Changing a minibinder against an ACT domain-containing protein

A proline stood at the head of a helix on the target, its rigid ring marking a site that also took in nearby strands and loops. The target was an ACT domain-containing protein from Betaproteobacteria, or possibly one domain of it, and the starting design was a minibinder of 66 residues.

Target sequence: MDLLVERVDVWAATIEDTPGGLANVLAALREAGADLQSIIARRAPEKPGTGVVFVTPLQGDRQIDAAAQVGFNVTRRLHSVRVMGRDRPGRAAELALKLADAGINLRGFSASVIGNQFVAYVAVDSLDDANRAIEALTKA

Starting binder: GKVVIESIVILKEEEKDGTIVLMIHVKFIDKEGRPRSRFRVFESKDKDEVFAMLFKFLEEIAKGEN

This is the structural model for those sequences.
């Protein structure tokens, strides 16, 4: 399996589901010094007119304070694993099956394709579950 | 109407030579209500420049420019 799997803390916020809503959040985090590596935003069908944005990483009090000002829940980071690699048919299902076989309870699973790259965030209950997820997803 | 974002995926990576590559895929509903998709790659050795390109791109989508 040719995937890069990393333990990350992921931060989430509700935003307006417009380009301006996302741009406002990203600009605020950049002004606070954030060097974001991955961003996923999707519409939130349960709250029309809104979306959810997931960002990583945030480091230090200045970035956390800025995140709080634009709607991030800074008291509950998501213990997560970021999975990246070349996309193939069935890639998301393959990951979900491996995690289920390892008995890992998922708090969230967000997968997207950009170009020919697959990126997924797997949110879990604990750091121990994240470590177990990394082991399960990197087994030969 | 307004442009409505359905999904955005942004991935920023750094190449061995220090080049910063930002890929973005946006799926959105345009002002006429039609589903659209855009993909861009922005490259620079200066990460502030890469993000400036990203913000300009998001502004163009909001205005209905390609």
């Amino acid at each position: 399996m040719d995937l890069l799997v990393e333990r990350v803390d992921v931060w989430a916020a509700t935003i307006e589901d417009t380009p301006g809503g996302l741009a406002n959040v990203l600009a605020a985090l950049r002004e606070a010094g954030a060097d974001l590596q991955s961003i996923i935003a999707r519409r939130a069908p349960e709250k029309p007119g809104t979306g959810v944005v997931f960002v990583t990483p945030l480091q230090g009090d200045r970035q956390i304070d800025a995140a709080a000002q634009v709607g991030f829940n800074v008291t509950r980071r998501l213990h997560s694993v970021r999975v990246m690699g070349r996309d193939r048919p069935g890639r998301a299902a393959e990951l979900a099956l491996k995690l289920a076989d390892a008995g890992i309870n998922l708090r969230g699973f967000s997968a997207s394709v950009i170009g020919n790259q697959f990126v997924a965030y797997v949110a879990v209950d604990s750091l121990d579950d994240a470590n177990r997820a990394i082991e399960a997803l990197t087994k030969a | 109407g307004k442009v409505v974002i359905e999904s955005i995926v942004i991935l920023k990576e750094e190449e061995k030579d220090g080049t910063i590559v930002l890929m973005i895929h946006v799926k959105f509903i345009d002002k006429e209500g039609r589903p659209r998709s855009r993909f861009r790659v922005f490259e620079s050795k200066d990460k502030d420049e890469v993000f400036a390109m990203l913000f300009k791109f998001l502004e163009e989508i909001a205005k209905g420019e390609n």

Every structure here was predicted, and every verdict on binding was inferred from those predictions, with nothing measured. Each candidate was built from the best design so far, the incumbent, and compared with it. The starting design had no reliable placement on the target.

1. The first candidate carried I24V in the binder's second strand and F51L in its helix, neither at a position with known contacts. Under these changes, predicted binding to the target was worse. No trustworthy pose emerged. Both changes trimmed hydrophobic side chains, but there were no contacts to explain the loss, and the starting design stayed.

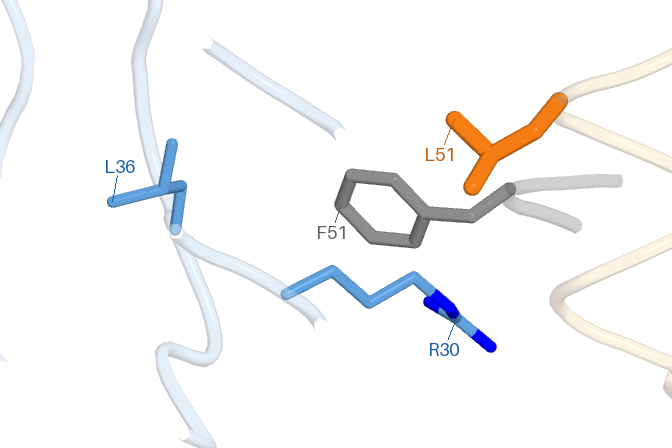
F51L is shown near target Arg30 and Leu36, with the old side chain gray, the new one orange and the target's residues blue. The close-ups each come from a single predicted structure, whose polar contacts are dashed; the discussion ignores those that don't recur across predictions.

2. Next came V3A in a binder loop, with F51Y and L58D in the helix, again with no contacts to go on. This variant, set against the target, showed a loss in predicted affinity and was dropped. Its placement remained uncertain. Putting a charge in place of a leucine may have been costly, though that change was never tested alone.

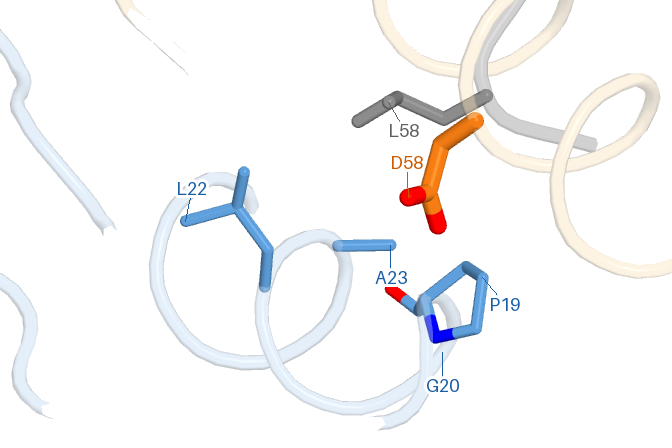
L58D is shown with target Pro19, Gly20, Leu22 and Ala23.

3. E6D shortened an acidic side chain in the binder's first strand, whose partners were unknown. Regarding the target, this variant was predicted to be about as good a binder as the incumbent. It kept the negative charge, still lacked a dependable pose, and was not carried forward.

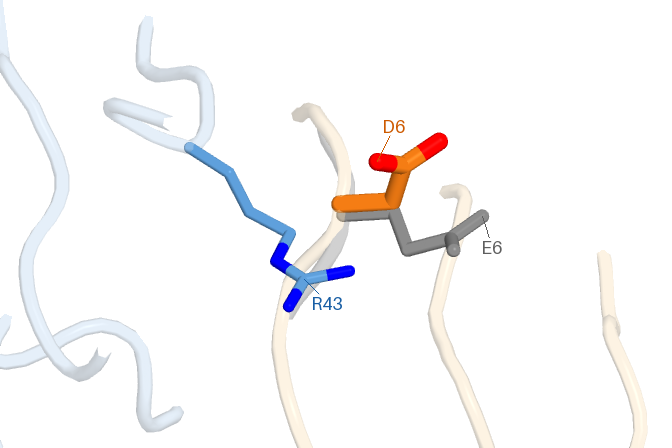
E6D is shown beside target Arg43.

4. This candidate combined K2R in the binder's opening loop with V9S and L11V in its first strand. None of the old residues had an assignable partner. With these changes, modelled binding was worse, and the incumbent stayed. The strand had lost hydrophobic surface, but without a credible pose that was only a possible cause.

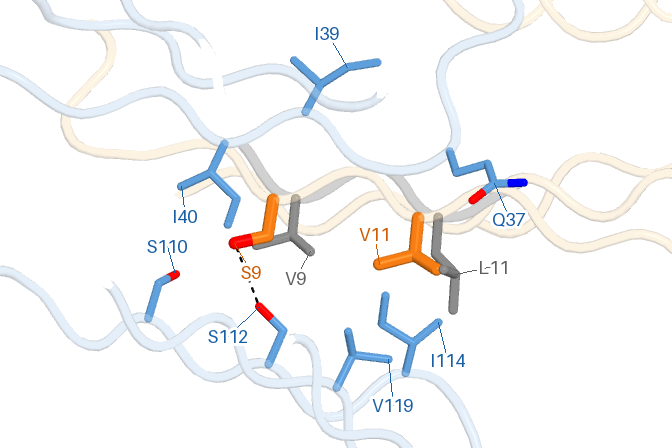
L11V and V9S are shown with target residues including Gln37, Ile40, Ile114 and Val119.

5. F51Q replaced a phenylalanine on the binder's helix, its contacts still unknown, with a polar amide. The variant lost predicted affinity and was set aside. It had no settled placement either, but as a lone change it suggested that this position preferred an aromatic or hydrophobic side chain.

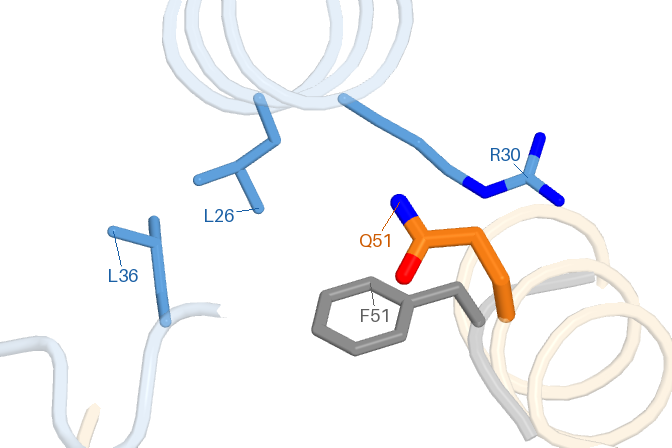
F51Q is shown with target Leu26, Arg30 and Leu36.

6. F55W enlarged the aromatic ring one turn along the binder's helix, where no partner could yet be named. This variant was predicted to be a worse binder than the incumbent and was not kept. The indole may have fitted poorly, although the pose was too uncertain to show it.

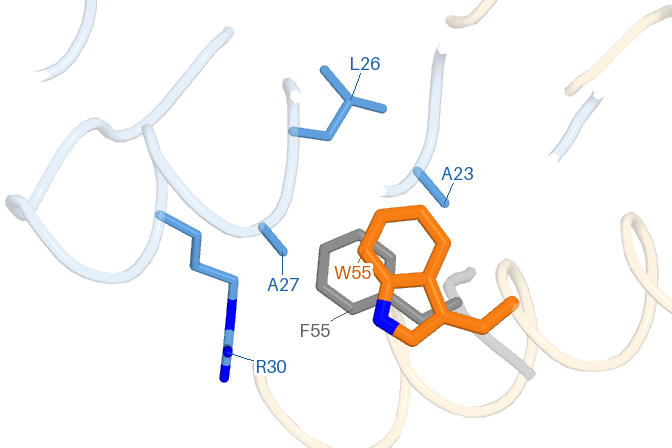
F55W is shown with target Ala23, Leu26, Ala27 and Arg30.

7. F55W was then combined with S7I and V9L in the binder's first strand, all at positions without established contacts. Under these three changes, computed binding was worse, so the starting design remained. The added hydrophobic bulk brought no reliable pose, leaving no contacts to account for the result.

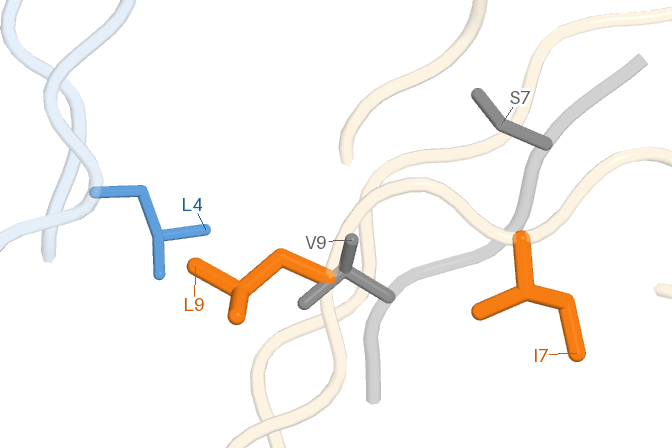
V9L and S7I are shown with target Leu4, the old binder laid onto the new pose.

8. E13H in the binder's first strand came with F51W in its helix, and neither old residue had known partners. This variant showed a gain in predicted affinity and became the incumbent. The binder now took a definite position, with its Trp51 against target Arg30 and Ile39, while its His13 made no consistent contact. A broad indole can lie along an arginine and still reach a hydrophobic neighbour, which made Trp51 the likelier contributor, but the two changes were never separated.

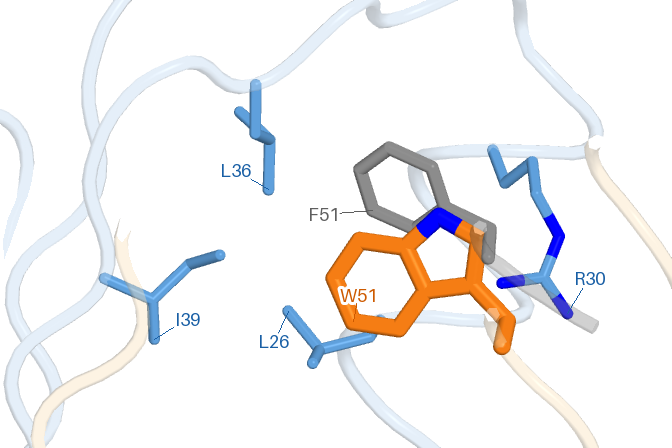
F51W is shown with target Leu26, Arg30, Leu36 and Ile39.

9. K12E and F39Y altered the binder's first and third strands. Binder Lys12 had formed a salt bridge with target Asp35 and lain against target Gln37, sharing a backbone hydrogen bond with it. Binder Phe39 had rested on target Ile114 and Gly115. The variant was a worse predicted binder than the incumbent and was discarded. Its pose became uncertain. Glutamate probably repelled target Asp35, though the added tyrosine hydroxyl may also have suited a nonpolar patch poorly.

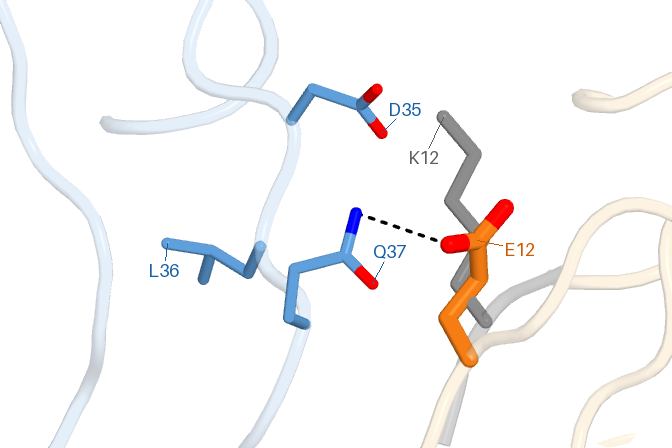
K12E is shown with target Asp35, Leu36 and Gln37.

10. E6Q, V9Y and L11S all fell in the binder's first strand. Its Glu6 had met target Arg43 through packing, a salt bridge and a backbone hydrogen bond. Its Val9 had touched target Ile40 and Ile114, and its Leu11 target Ser38, Ile114 and Val119. Under these changes, predicted binding was far worse, and the incumbent stayed. No dependable placement survived. Removing a charge, crowding a valine's space and exchanging leucine for a small polar residue could each have contributed.

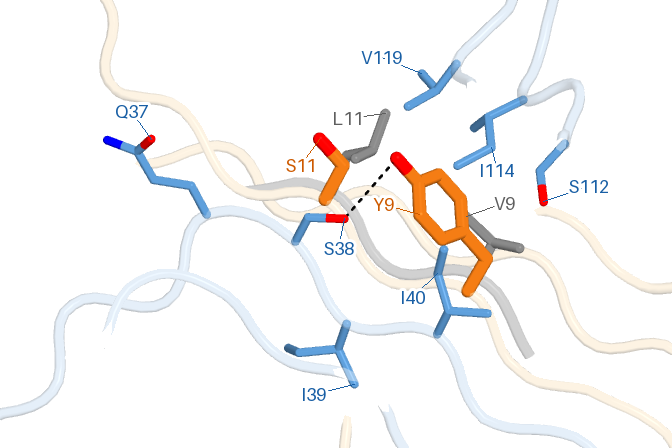
V9Y and L11S are shown with target residues including Ser38, Ile40, Ile114 and Val119.

11. M23N in the binder's second strand was paired with F55I in its helix. Binder Met23 had only grazed target Ile114, while binder Phe55 had leaned on Ala23 and Leu26 of the target's helix. This variant lost computed affinity and was dropped. The binder could no longer be placed with confidence. An amide beside a hydrophobic residue, or a beta-branched side chain lacking the ring's reach, might have been responsible.

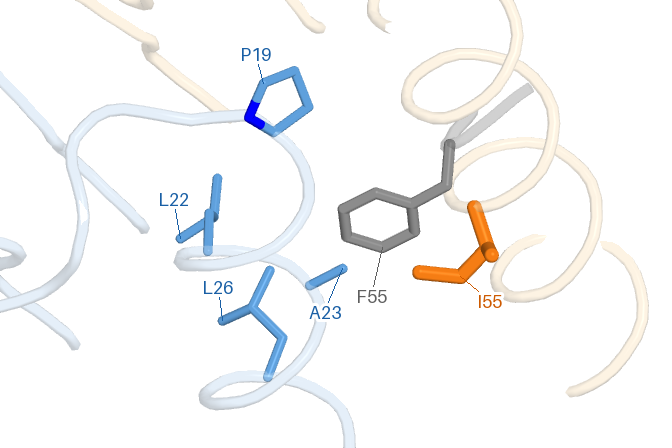
F55I is shown with target Pro19, Leu22, Ala23 and Leu26.

12. V4A trimmed a valine at the start of the binder's first strand, which had sat against target Arg43. The variant was predicted to bind about as well as the incumbent and was not adopted. Binder Ala4 just brushed target Asp17, and binder Ser7 lost its contact with target Arg42. Apparently neither of the lost contacts counted for much.

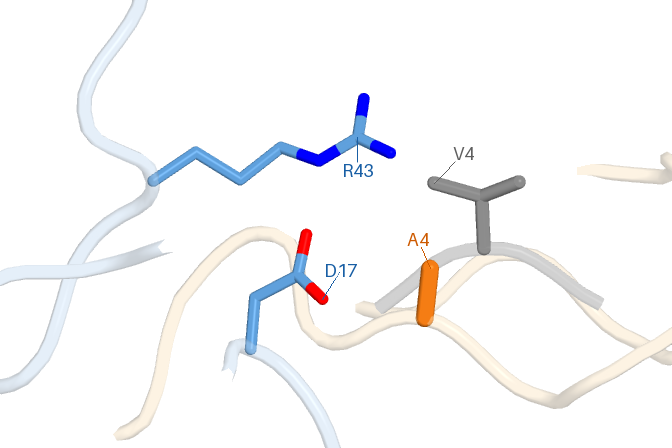
V4A is shown with target Asp17 and Arg43.

13. S7E placed an acid in the binder's first strand, where serine had touched target Arg42. Under S7E, predicted binding was better, and the change was carried forward. Binder Glu7 lay against the same arginine. A longer, negatively charged side chain plausibly suited that positive neighbour, although no salt bridge appeared in this model.

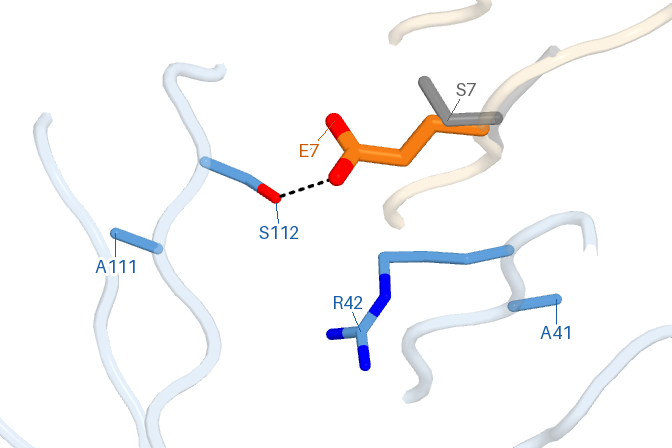
S7E is shown with target Ala41, Arg42, Ala111 and Ser112.

14. E7T exchanged that binder glutamate, which had rested on target Arg42, for a short, neutral residue. Assessed against the target, the variant showed a loss in expected affinity, so glutamate stayed. Binder Thr7 made only glancing contact with target Ala41 and Arg42. Taken with the serine result, this suggested that reach, charge or both mattered here.

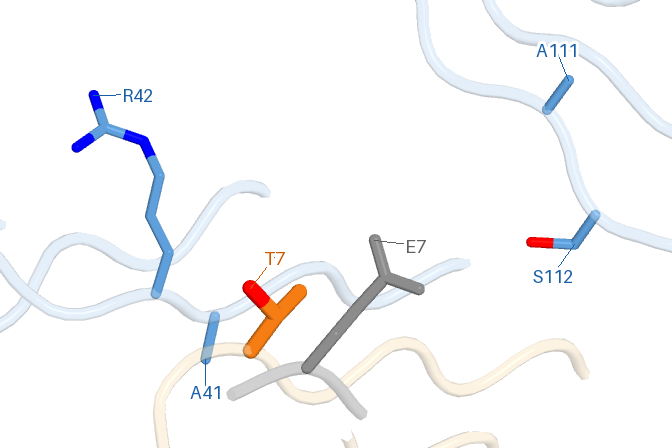
E7T is shown with target Ala41, Arg42, Ala111 and Ser112.

15. K47E reversed a charge on the binder's helix, where lysine had made no lasting contact with the target. This variant was predicted to be a better binder than the incumbent and replaced it. Binder Glu47 lay against target Arg30 and formed a salt bridge with it, but also came close to the like charge of target Asp35. In this setting, the attraction seemed to outweigh the repulsion.

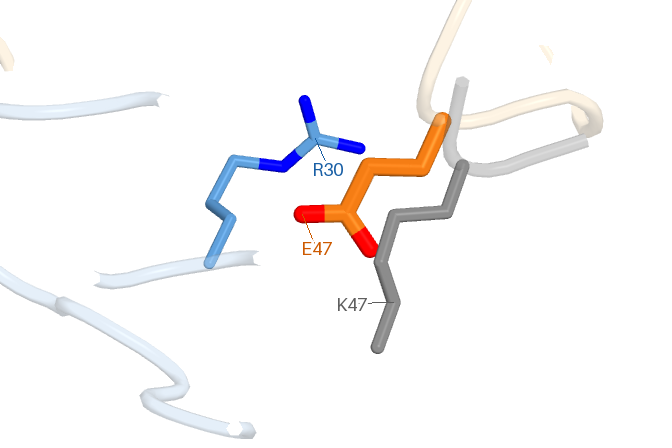
K47E is shown beside target Arg30.

16. I5W, E7W and I8V came together in the binder's first strand. Its Ile5 had only skimmed target Asp17, Pro19 and Arg43. Its Glu7 had touched target Arg42, by now with a salt bridge, and its Ile8 had met target Leu22 and shared a backbone hydrogen bond with target Ala41. Under these changes, modelled binding was better, and all three were kept. Binder Trp5 settled among target Ile15, Asp17, Thr18, Pro19, Leu22, Ala41, Arg42, Arg43 and Gly51, hydrogen bonding to the backbones of Asp17 and Thr18. Binder Trp7 stayed against target Arg42 without the salt bridge, and binder Val8 preserved the isoleucine's contacts. Among other shifts, binder Val3 gained target Pro19, and binder Val9 lost target Ile40. Filling the space between the target's loop and strand looked the likeliest benefit, though this candidate alone could not establish that.

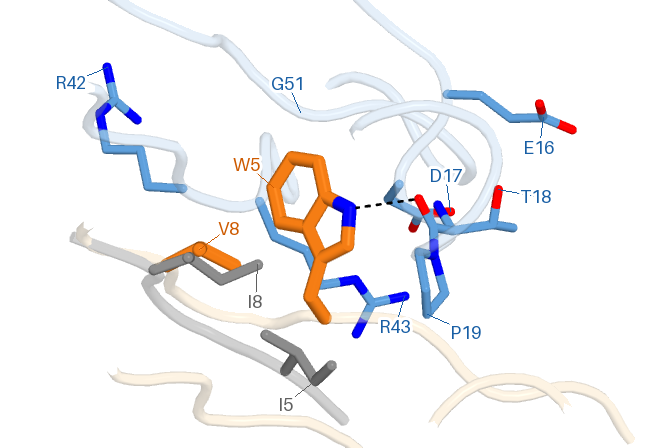
I5W and I8V are shown with target residues including Asp17, Thr18, Pro19, Arg42 and Arg43.

17. W5I, made alone, put isoleucine back where the binder's tryptophan had lain between the target's Asp17 loop and Arg43 strand. The variant suffered a large loss in predicted affinity, and tryptophan was retained. Binder Ile5 again scarcely reached target Asp17, Pro19 and Arg43. Binder Val3, Val4 and Val8 lost target Pro19, Asp17 and Leu22, respectively, and new contacts with target Arg43 and Ile40 did not compensate. This isolated the value of binder Trp5, which probably both filled the hollow and held its neighbours in place.

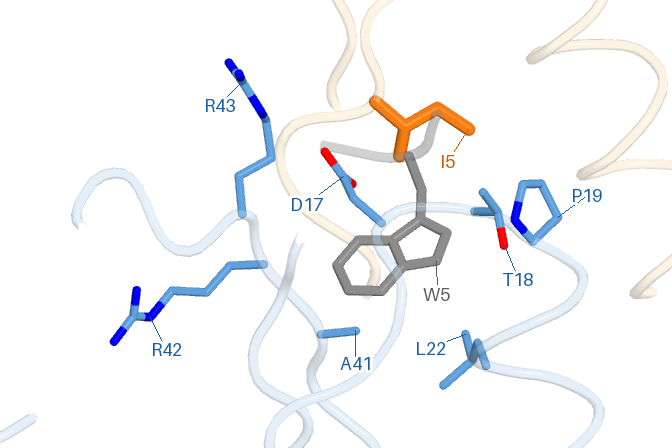
W5I is shown with target residues including Asp17, Pro19, Leu22 and Arg43.

18. E47K restored lysine on the binder's helix. In the incumbent, the glutamate had remained near target Asp35 but no longer bridged to target Arg30. Regarding the target, this variant was a better predicted binder than the incumbent and took its place. Binder Lys47 formed a salt bridge with target Asp35, and binder Val21 gained contact with target Ile114. Since opposite changes here had each helped, the preferred charge probably depended on which partner the rest of the design brought within reach.

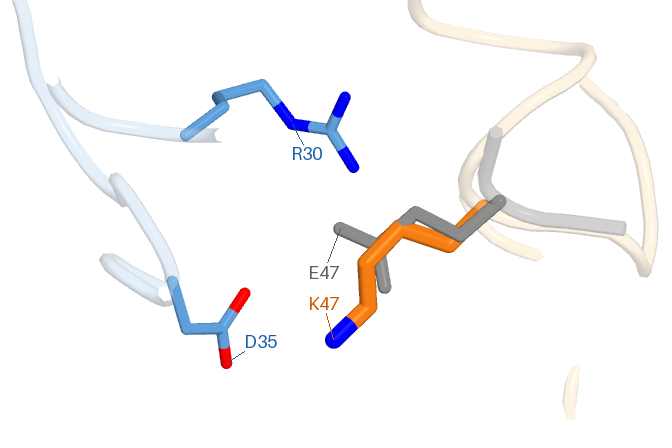
E47K is shown with target Arg30 and Asp35.

That candidate was the best overall, with a confidently modelled interface and far better predicted binding than the start. It differed from the starting design by I5W, S7W, I8V, E13H and F51W.

Final binder: GKVVWEWVVILKHEEKDGTIVLMIHVKFIDKEGRPRSRFRVFESKDKDEVWAMLFKFLEEIAKGEN

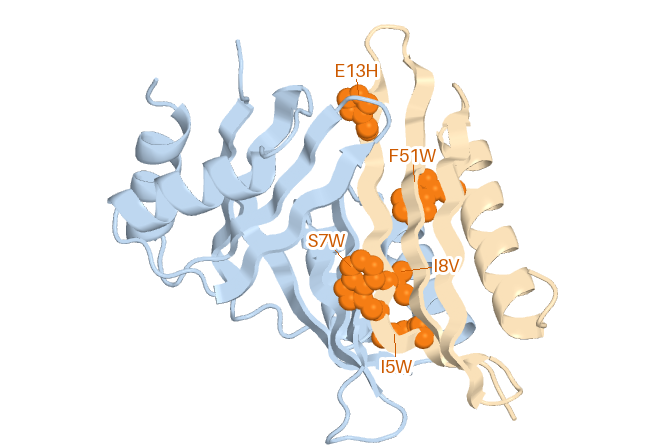
The whole final complex is shown with the target pale blue, the binder pale orange and the side chains that differ from the start as orange spheres.

So what did this target want from a binder? The predictions favored a strand paired with the target's own, with binder Glu6, Val8, Ile10 and Lys12 making backbone hydrogen bonds to target Arg43, Ala41, Ile39 and Gln37, respectively. The clearest side-chain preference was for tryptophan at binder position 5, beside target Pro19. At binder position 7, glutamate was favored over serine or threonine. The final tryptophan there was never tested alone and had no steady contact in the final model.

The predictions also favored hydrophobic cover on both sides of that strand. On one side, binder Trp51 met target Arg30 and Leu36, while binder Phe55, Leu58 and Ala62 covered the target's helix from Ala27 back to Pro19. On the other, binder Leu11, Val21 and Met23 gathered around target Ile114. Complementary charges completed the interface, with binder Lys12 and Lys47 facing target Asp35, and binder Asp48 facing target Arg30.

On the evidence of single changes, the predictions disfavored isoleucine at binder position 5, threonine at 7, and, in the starting design, glutamine at 51 and tryptophan at 55. Combined changes argued more tentatively against an acid at binder position 12 or 58, a bulky ring at 9, and small polar residues at 11 or 23. At binder position 47, they favored whichever charge could form a salt bridge in the pose at hand.